# Side-chain swaps in a minibinder against a phage tail assembly chaperone

The target is a phage tail assembly chaperone from Betaproteobacteria, or possibly one domain of it: MAFKLAQTPTYKQKIIVEIPNENGRKDKSDFMAEYLRVDMDDIEELKRLPQKEVLERVLVGWSSLLDETGNDVPFNPVNRVALLKIPQAFEALVEGFWTSIFKAKEKN

The starting design is a minibinder of 85 residues: SELRREVLRAFRRVARAYDRDPGGVSEALALISALSRIVPPGASATLRLGGEELDVDRDNVVSLLYGYFALSSRRDFVRAVERAQ

The site on the target is mostly helical and draws on two stretches of chain. The first, from Met40 to Val54, mixes nonpolar residues with the charged Glu44, Lys47 and Arg48, and includes a short loop at Leu49 and Pro50. The second, from Glu91 to Lys105, presents the aromatic rings of Trp98 and Phe102.

All structures here are computed, and every binding outcome is a prediction drawn from them rather than a measurement. Each trial is compared with the working design, the best sequence up to that point.

## The binder's third helix and its surroundings

Trial 1 makes S63P+L71V in the binder's third helix. The starting design cannot be placed reliably on the target, so the contacts of its residues are unknown. The variant is predicted to bind the target worse, and its placement is also uncertain. Proline lacks a backbone amide hydrogen and valine is a weak helix former, so either might disturb the helix.

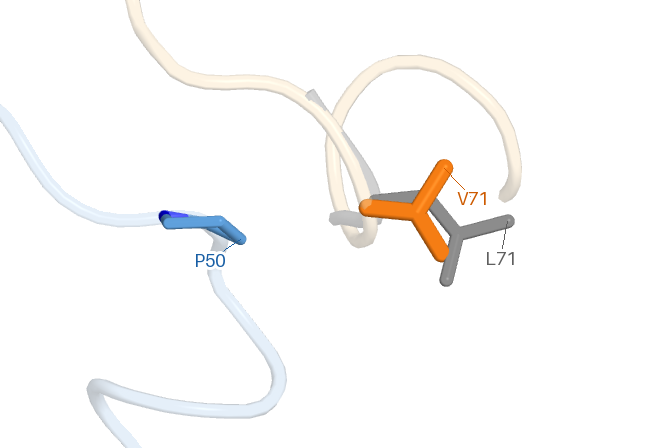
L71V near target Pro50, with the old binder laid onto the new pose; the old side chain is gray, the new one orange and target residues blue. Here and below, any dashes link polar atoms that lie close in one sampled model; a bond that most other predictions lack is treated as absent in the text.

Trial 2, L64K+L71H, replaces two leucines of the same helix with polar residues. In the model, the pair appears to impair binding. No dependable interface emerges, though the loss of nonpolar surface is a possible cause.

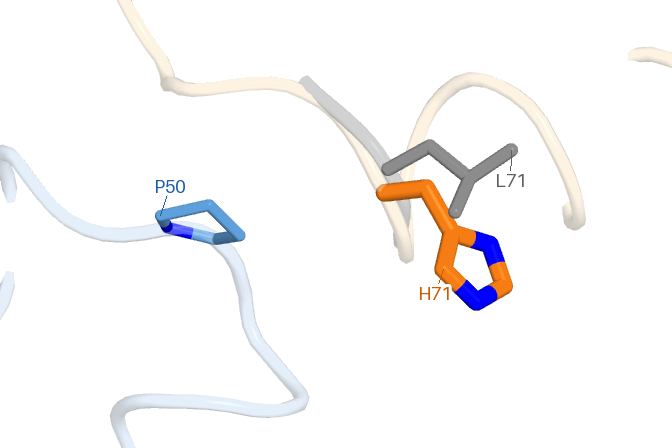
L71H beside target Pro50, with the old binder laid onto the new pose.

Trial 3, A70Q+L71Y, enlarges two adjacent side chains on this helix. The variant is predicted to be a worse binder than the working design. The added bulk or polarity may fit poorly, but the complex is too uncertain to show it.

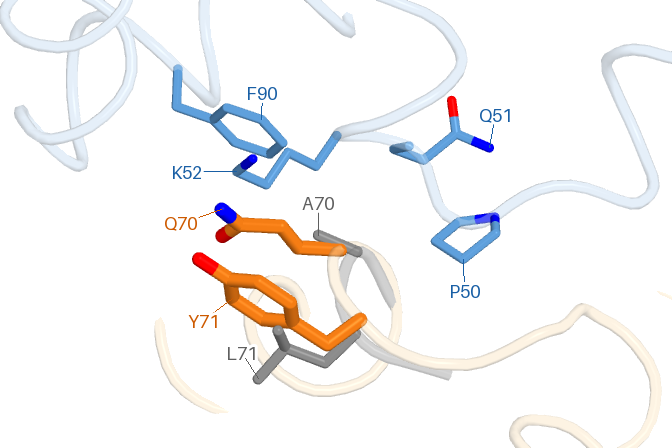
A70Q+L71Y with target Pro50, Gln51, Lys52 and Phe90, the old binder superposed on the new pose.

Trial 4 makes L71K alone, putting a positive charge in the leucine's place. Its computed association with the target is disfavored relative to the working design. Although its contacts are unresolved, this isolated swap suggests that a charged side chain suits the position less well than leucine.

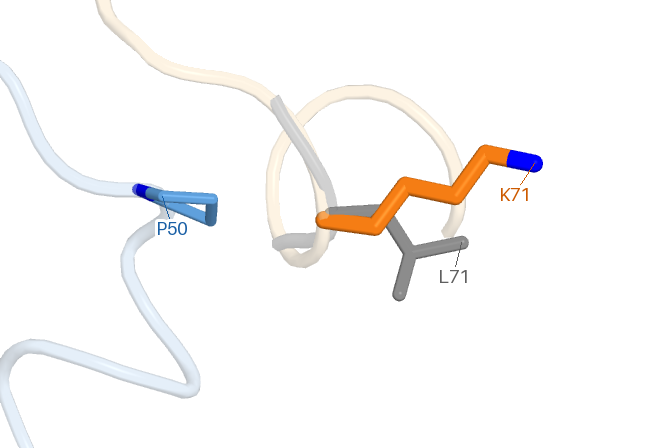
L71K and target Pro50, with the old binder overlaid on the new pose.

Trial 5, R37Y+G67Q, puts an aromatic ring on the binder's second helix and a side chain where the third has a glycine. Predicted affinity turns out lower. The binder still has no settled position, and the effects of the swaps cannot be separated.

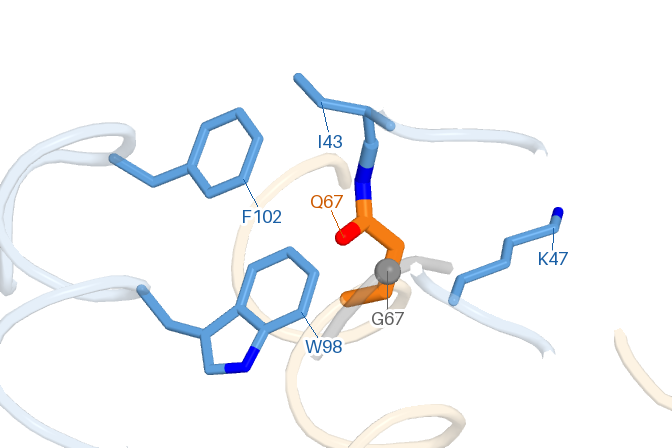
G67Q with target Ile43, Lys47, Trp98 and Phe102.

Trial 6, S63Q, lengthens a small polar residue of the third helix. With this swap, the binder is expected to bind less tightly. Glutamine may be too long here, although there are no reliable contacts to confirm that.

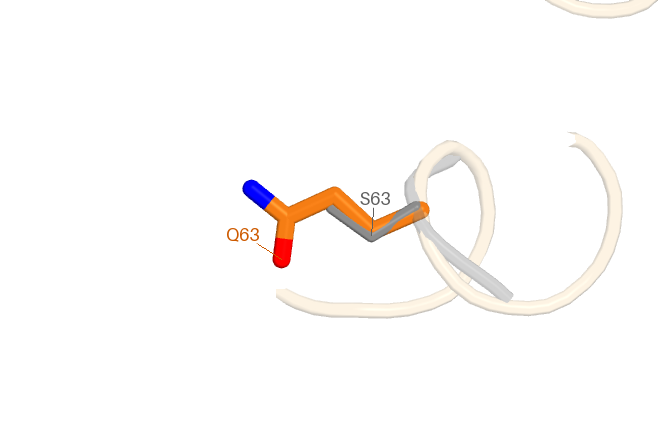
S63Q, with the old binder laid onto the new pose and no target residue near enough to draw.

Trial 7, L71F, keeps binder position 71 nonpolar but makes it aromatic. This variant is predicted to bind worse, again without a clear docking geometry. Since phenylalanine and lysine both fall short, leucine's size and shape may matter as well as its hydrophobicity.

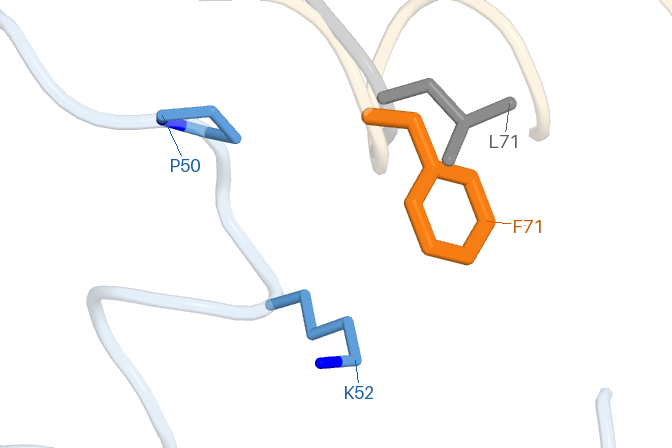
L71F with target Pro50 and Lys52, the old binder superposed on the new pose.

Trial 8, E52D+A70V, shortens an acidic residue on the binder's second strand and adds branching on the third helix. As modeled, the combination appears to weaken binding. Shorter reach or extra bulk could be responsible, but the uncertain structure cannot distinguish them.

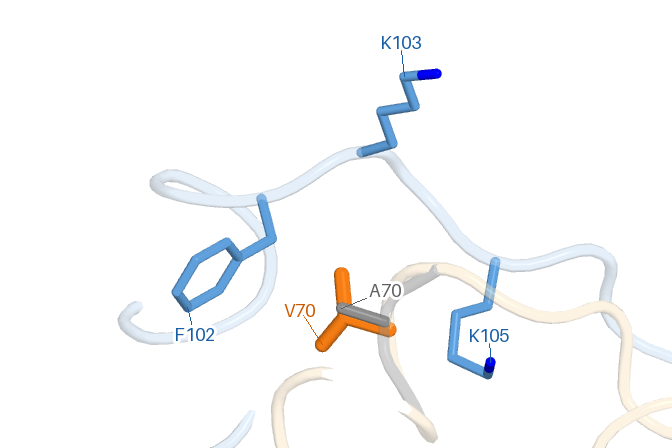
A70V with target Phe102, Lys103 and Lys105, the old binder overlaid on the new pose.

Trial 9, N60D+Y68M, adds a negative charge to the third helix and removes a ring from it. The variant is computed to be a poorer binder than the working design. No trustworthy contacts are available to explain why.

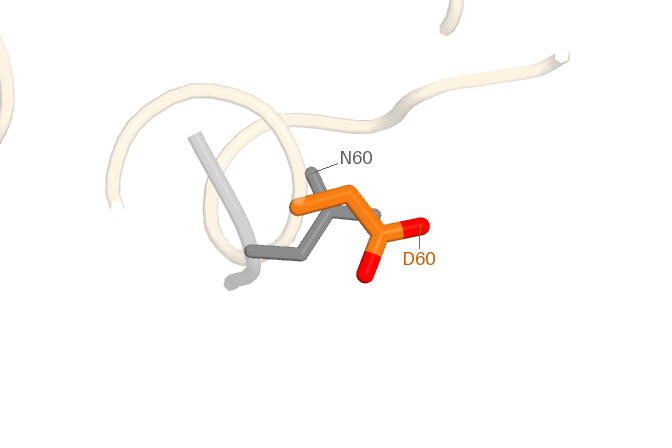
N60D, with the old binder laid onto the new pose and no target residue within drawing range.

## The second and third helices

Trial 10, L29I, moves the branch point of a side chain on the binder's second helix. Association is predicted to be less favorable than for the working design, which remains the starting sequence. The placement stays unresolved, but branching next to the backbone may suit this helix less well.

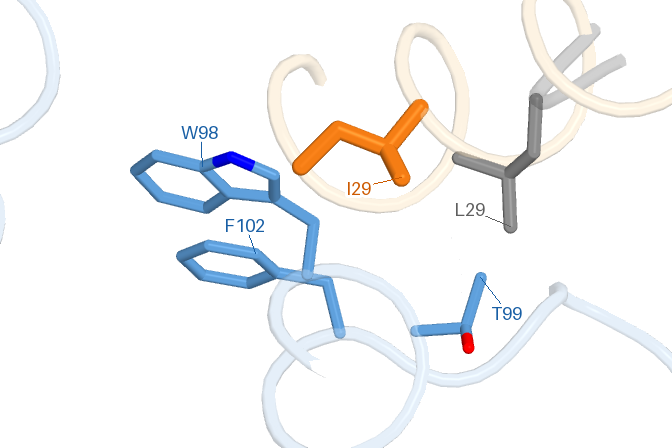
L29I with target Trp98, Thr99 and Phe102.

Trial 11, E27R+F69M, reverses a charge on the second helix and exchanges a rigid ring on the third for a flexible nonpolar chain. Neither old residue has known contacts. Predicted affinity turns out higher, and both swaps enter the working design.

The binder now takes a defined position, with its Met69 resting against target Phe102 and its Arg27 making no lasting target contact. Methionine may adapt to that ring more readily than phenylalanine does. The charge reversal could also act indirectly, so neither swap can take the credit alone.

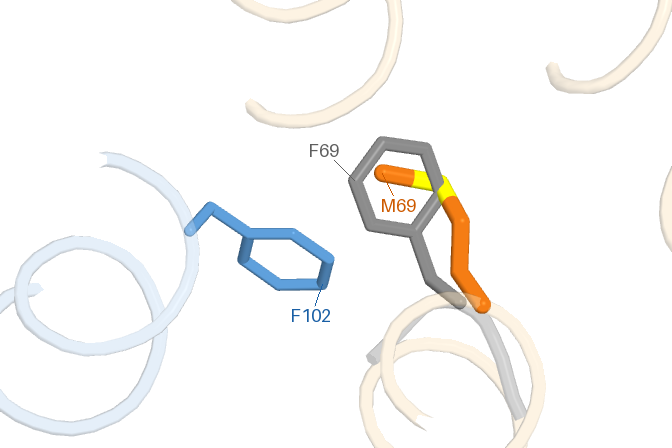
F69M beside target Phe102.

Trial 12 makes R37M+G67P. Binder Arg37 has no persistent partner on the target, while Gly67 just grazes target Ile43, Lys47 and Trp98. The variant is expected to bind far less tightly, and it loses its defined placement. Proline within the third helix plausibly distorts the surface facing the target, though R37M may contribute.

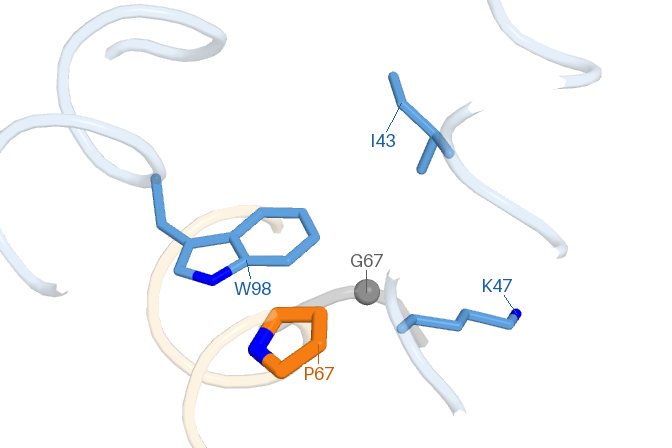
G67P with target Ile43, Lys47 and Trp98.

## Around target Lys47 and Trp98

Trial 13, L64W, alters a binder residue whose backbone forms a hydrogen bond with that of target Lys47. The variant is predicted to bind the target better, and it becomes the working design.

Trp64 keeps the backbone bond and also lies against Lys47. A broad indole ring is a good partner for lysine's long hydrocarbon stem and charged tip, which may explain the gain. It comes even though binder Ser63 loses contact with target Trp98, and binder Tyr66 with target Phe102.

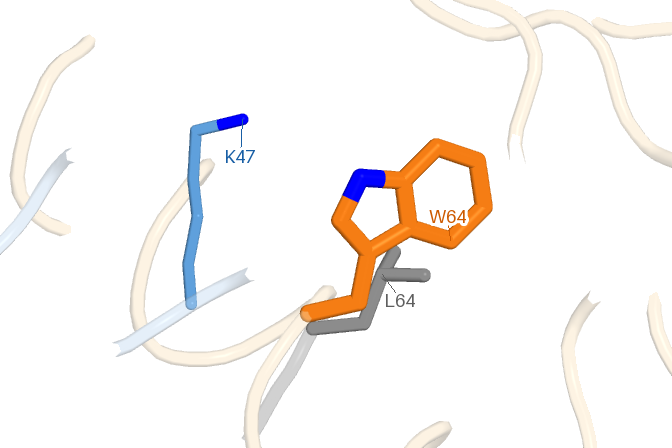
L64W beside target Lys47.

Trial 14 makes S63N+S72L. Binder Ser63 sits against target Lys47 and hydrogen-bonds to the backbone of Leu49, while Ser72, in a binder loop, has no stable target contact. In the model, the pair appears to enhance binding, and both swaps are carried forward.

Asn63 retains the serine's interactions, reaches target Gln51 and Trp98, and hydrogen-bonds to the latter. The backbone of Leu72 bonds to target Lys105. Elsewhere, binder Tyr66 regains target Phe102 and binder Tyr68 meets target Lys47. The gain may reflect closer seating of the whole helix, which either swap could promote.

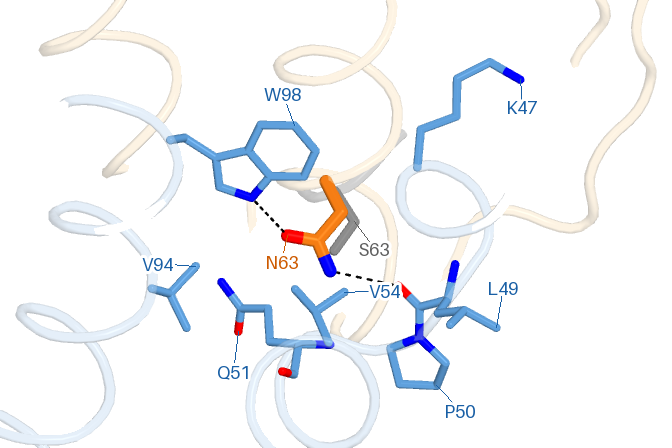
S63N among target residues including Lys47, Leu49, Gln51 and Trp98.

Trial 15 makes E52R+Y68K. Binder Glu52 forms salt bridges with target Lys47 and Arg48, despite lying near the like-charged Glu44, and binder Tyr68 leans on Lys47. The variant is predicted to be a far worse binder than the working design, and it can no longer be positioned with confidence. Both swaps bring positive charge toward a basic patch, so repulsion and the loss of the salt bridges are likely causes.

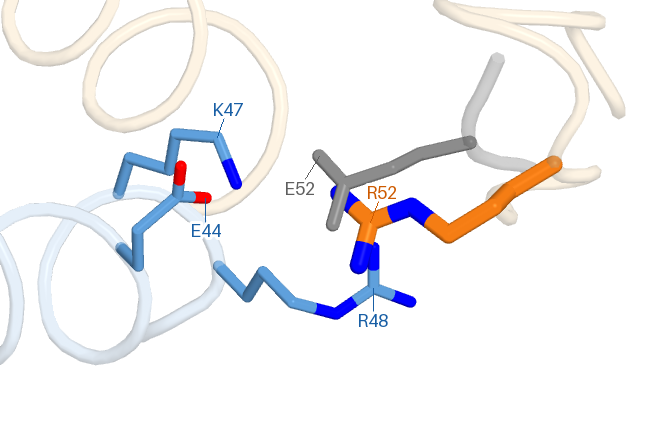
E52R with target Glu44, Lys47 and Arg48, the variant laid onto the earlier design's pose.

Trial 16, Y66L+Y68F, changes two binder tyrosines: Tyr66, against target Trp98 and Phe102, and Tyr68, against target Lys47. The computed association is strongly disfavored relative to the working design.

Both new residues keep those partners, while binder Leu29 loses contact with target Phe102. These changes hardly explain so large a drop. Leucine may cover the target's rings less fully than tyrosine, or a missing hydroxyl may matter.

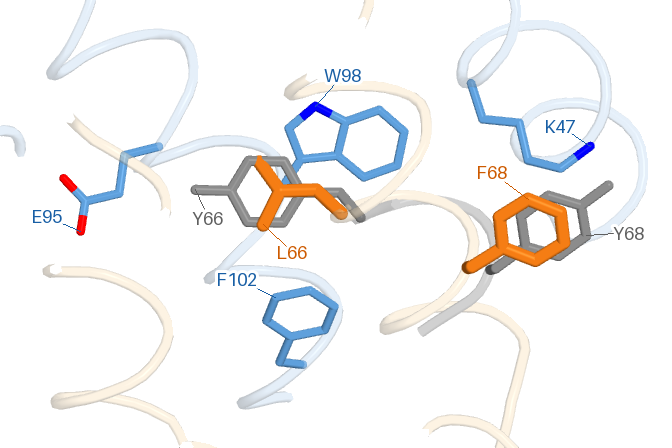
Y66L+Y68F with target Lys47, Glu95, Trp98 and Phe102.

Trial 17, E52Q+N60F, neutralizes the binder's salt-bridging Glu52 and enlarges its Asn60, which only brushes the target from Lys47 to Pro50. Predicted affinity turns out much lower, and the docking becomes uncertain. Glutamine has glutamate's length but cannot form a salt bridge, which suggests that the charge matters. Phenylalanine might also crowd the target's loop.

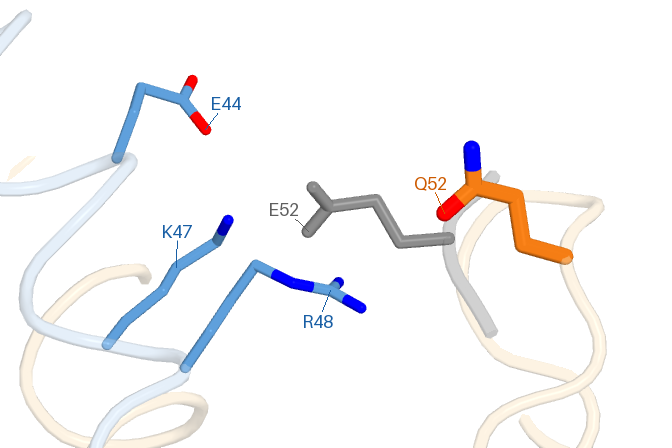
E52Q with target Glu44, Lys47 and Arg48, the variant superposed on the earlier design's pose.

Trial 18 makes G23D+N63S. Gly23 lies in a binder loop with no regular target contact, while Asn63 engages target Lys47, Leu49, Gln51 and Trp98. With these swaps, the binder is expected to bind more tightly, and both are kept.

Asp23 makes no consistent target contact, and Ser63 retains only the contact with Lys47 and the bond to the Leu49 backbone. Binder Leu29 trades target Phe102 for Glu95, binder Tyr66 gains target Val94, and binder Ala70 gains target Ile101. The backbone bonds from binder Met69 and Leu72 to target Lys105 disappear. A shift in seating may underlie the gain, but the contacts do not reveal which swap drives it.

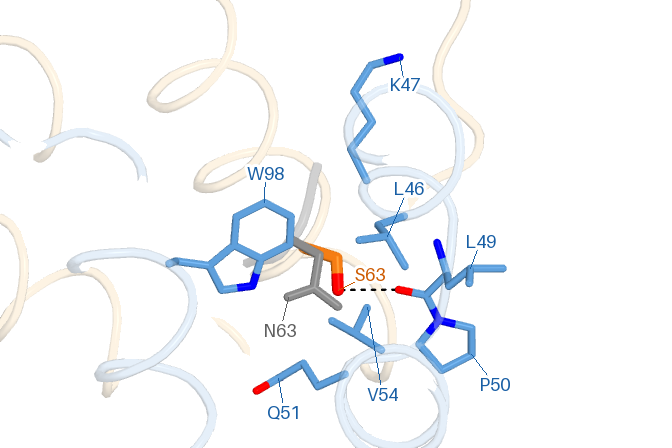
N63S among target residues including Lys47, Leu49, Gln51 and Trp98.

## The interface as a whole

The best design carries G23D+E27R+L64W+F69M+S72L, with serine back at position 63, and is predicted to bind far better than the start: SELRREVLRAFRRVARAYDRDPDGVSRALALISALSRIVPPGASATLRLGGEELDVDRDNVVSWLYGYMALLSRRDFVRAVERAQ

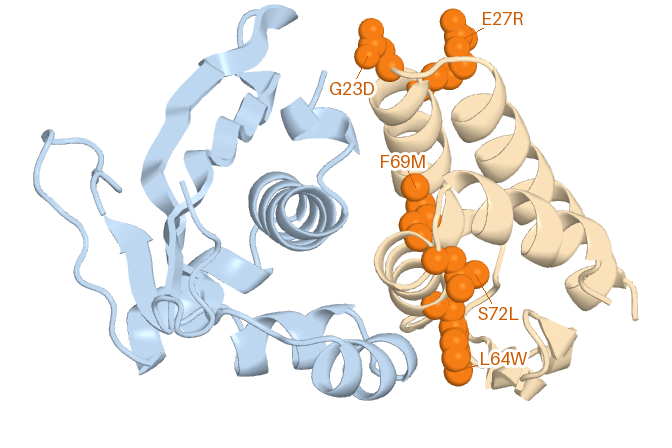
The whole final complex, with the target pale blue, the binder pale orange and side chains that differ from the start as orange spheres.

The predictions favor a binder whose third helix spans both stretches of the site. Toward the target's aromatic patch, they favor a ring at Tyr66, which meets Val94, Trp98 and Phe102, and a flexible nonpolar chain at Met69, against Phe102. The binder's small Ala70 fits among target Ile43, Trp98 and Ile101, and its Leu71 lies against Met40, Ile43, Glu44 and Lys47. Every variant that replaces either of these two ranks lower, although only L71K and L71F are isolated swaps. From the second helix, leucine is preferred to isoleucine at position 29, beside target Glu95 and Thr99.

Around target Lys47 and Arg48, the favored arrangement combines an acid, binder Glu52, with aromatic side chains at Trp64 and Tyr68. A short polar residue at binder position 63, serine or asparagine, bonds to the backbone of target Leu49. Binder Asp59 and Val62 extend the interface to target Gln51, through a backbone hydrogen bond and nonpolar contact respectively.

With the caution that most swaps come in pairs, the predictions argue against proline in the third helix, larger residues at binder positions 60, 67 and 70, and replacement of the tyrosines at 66 and 68. They also favor keeping glutamate at position 52 and keeping positive charge away from the target's Lys47 and Arg48.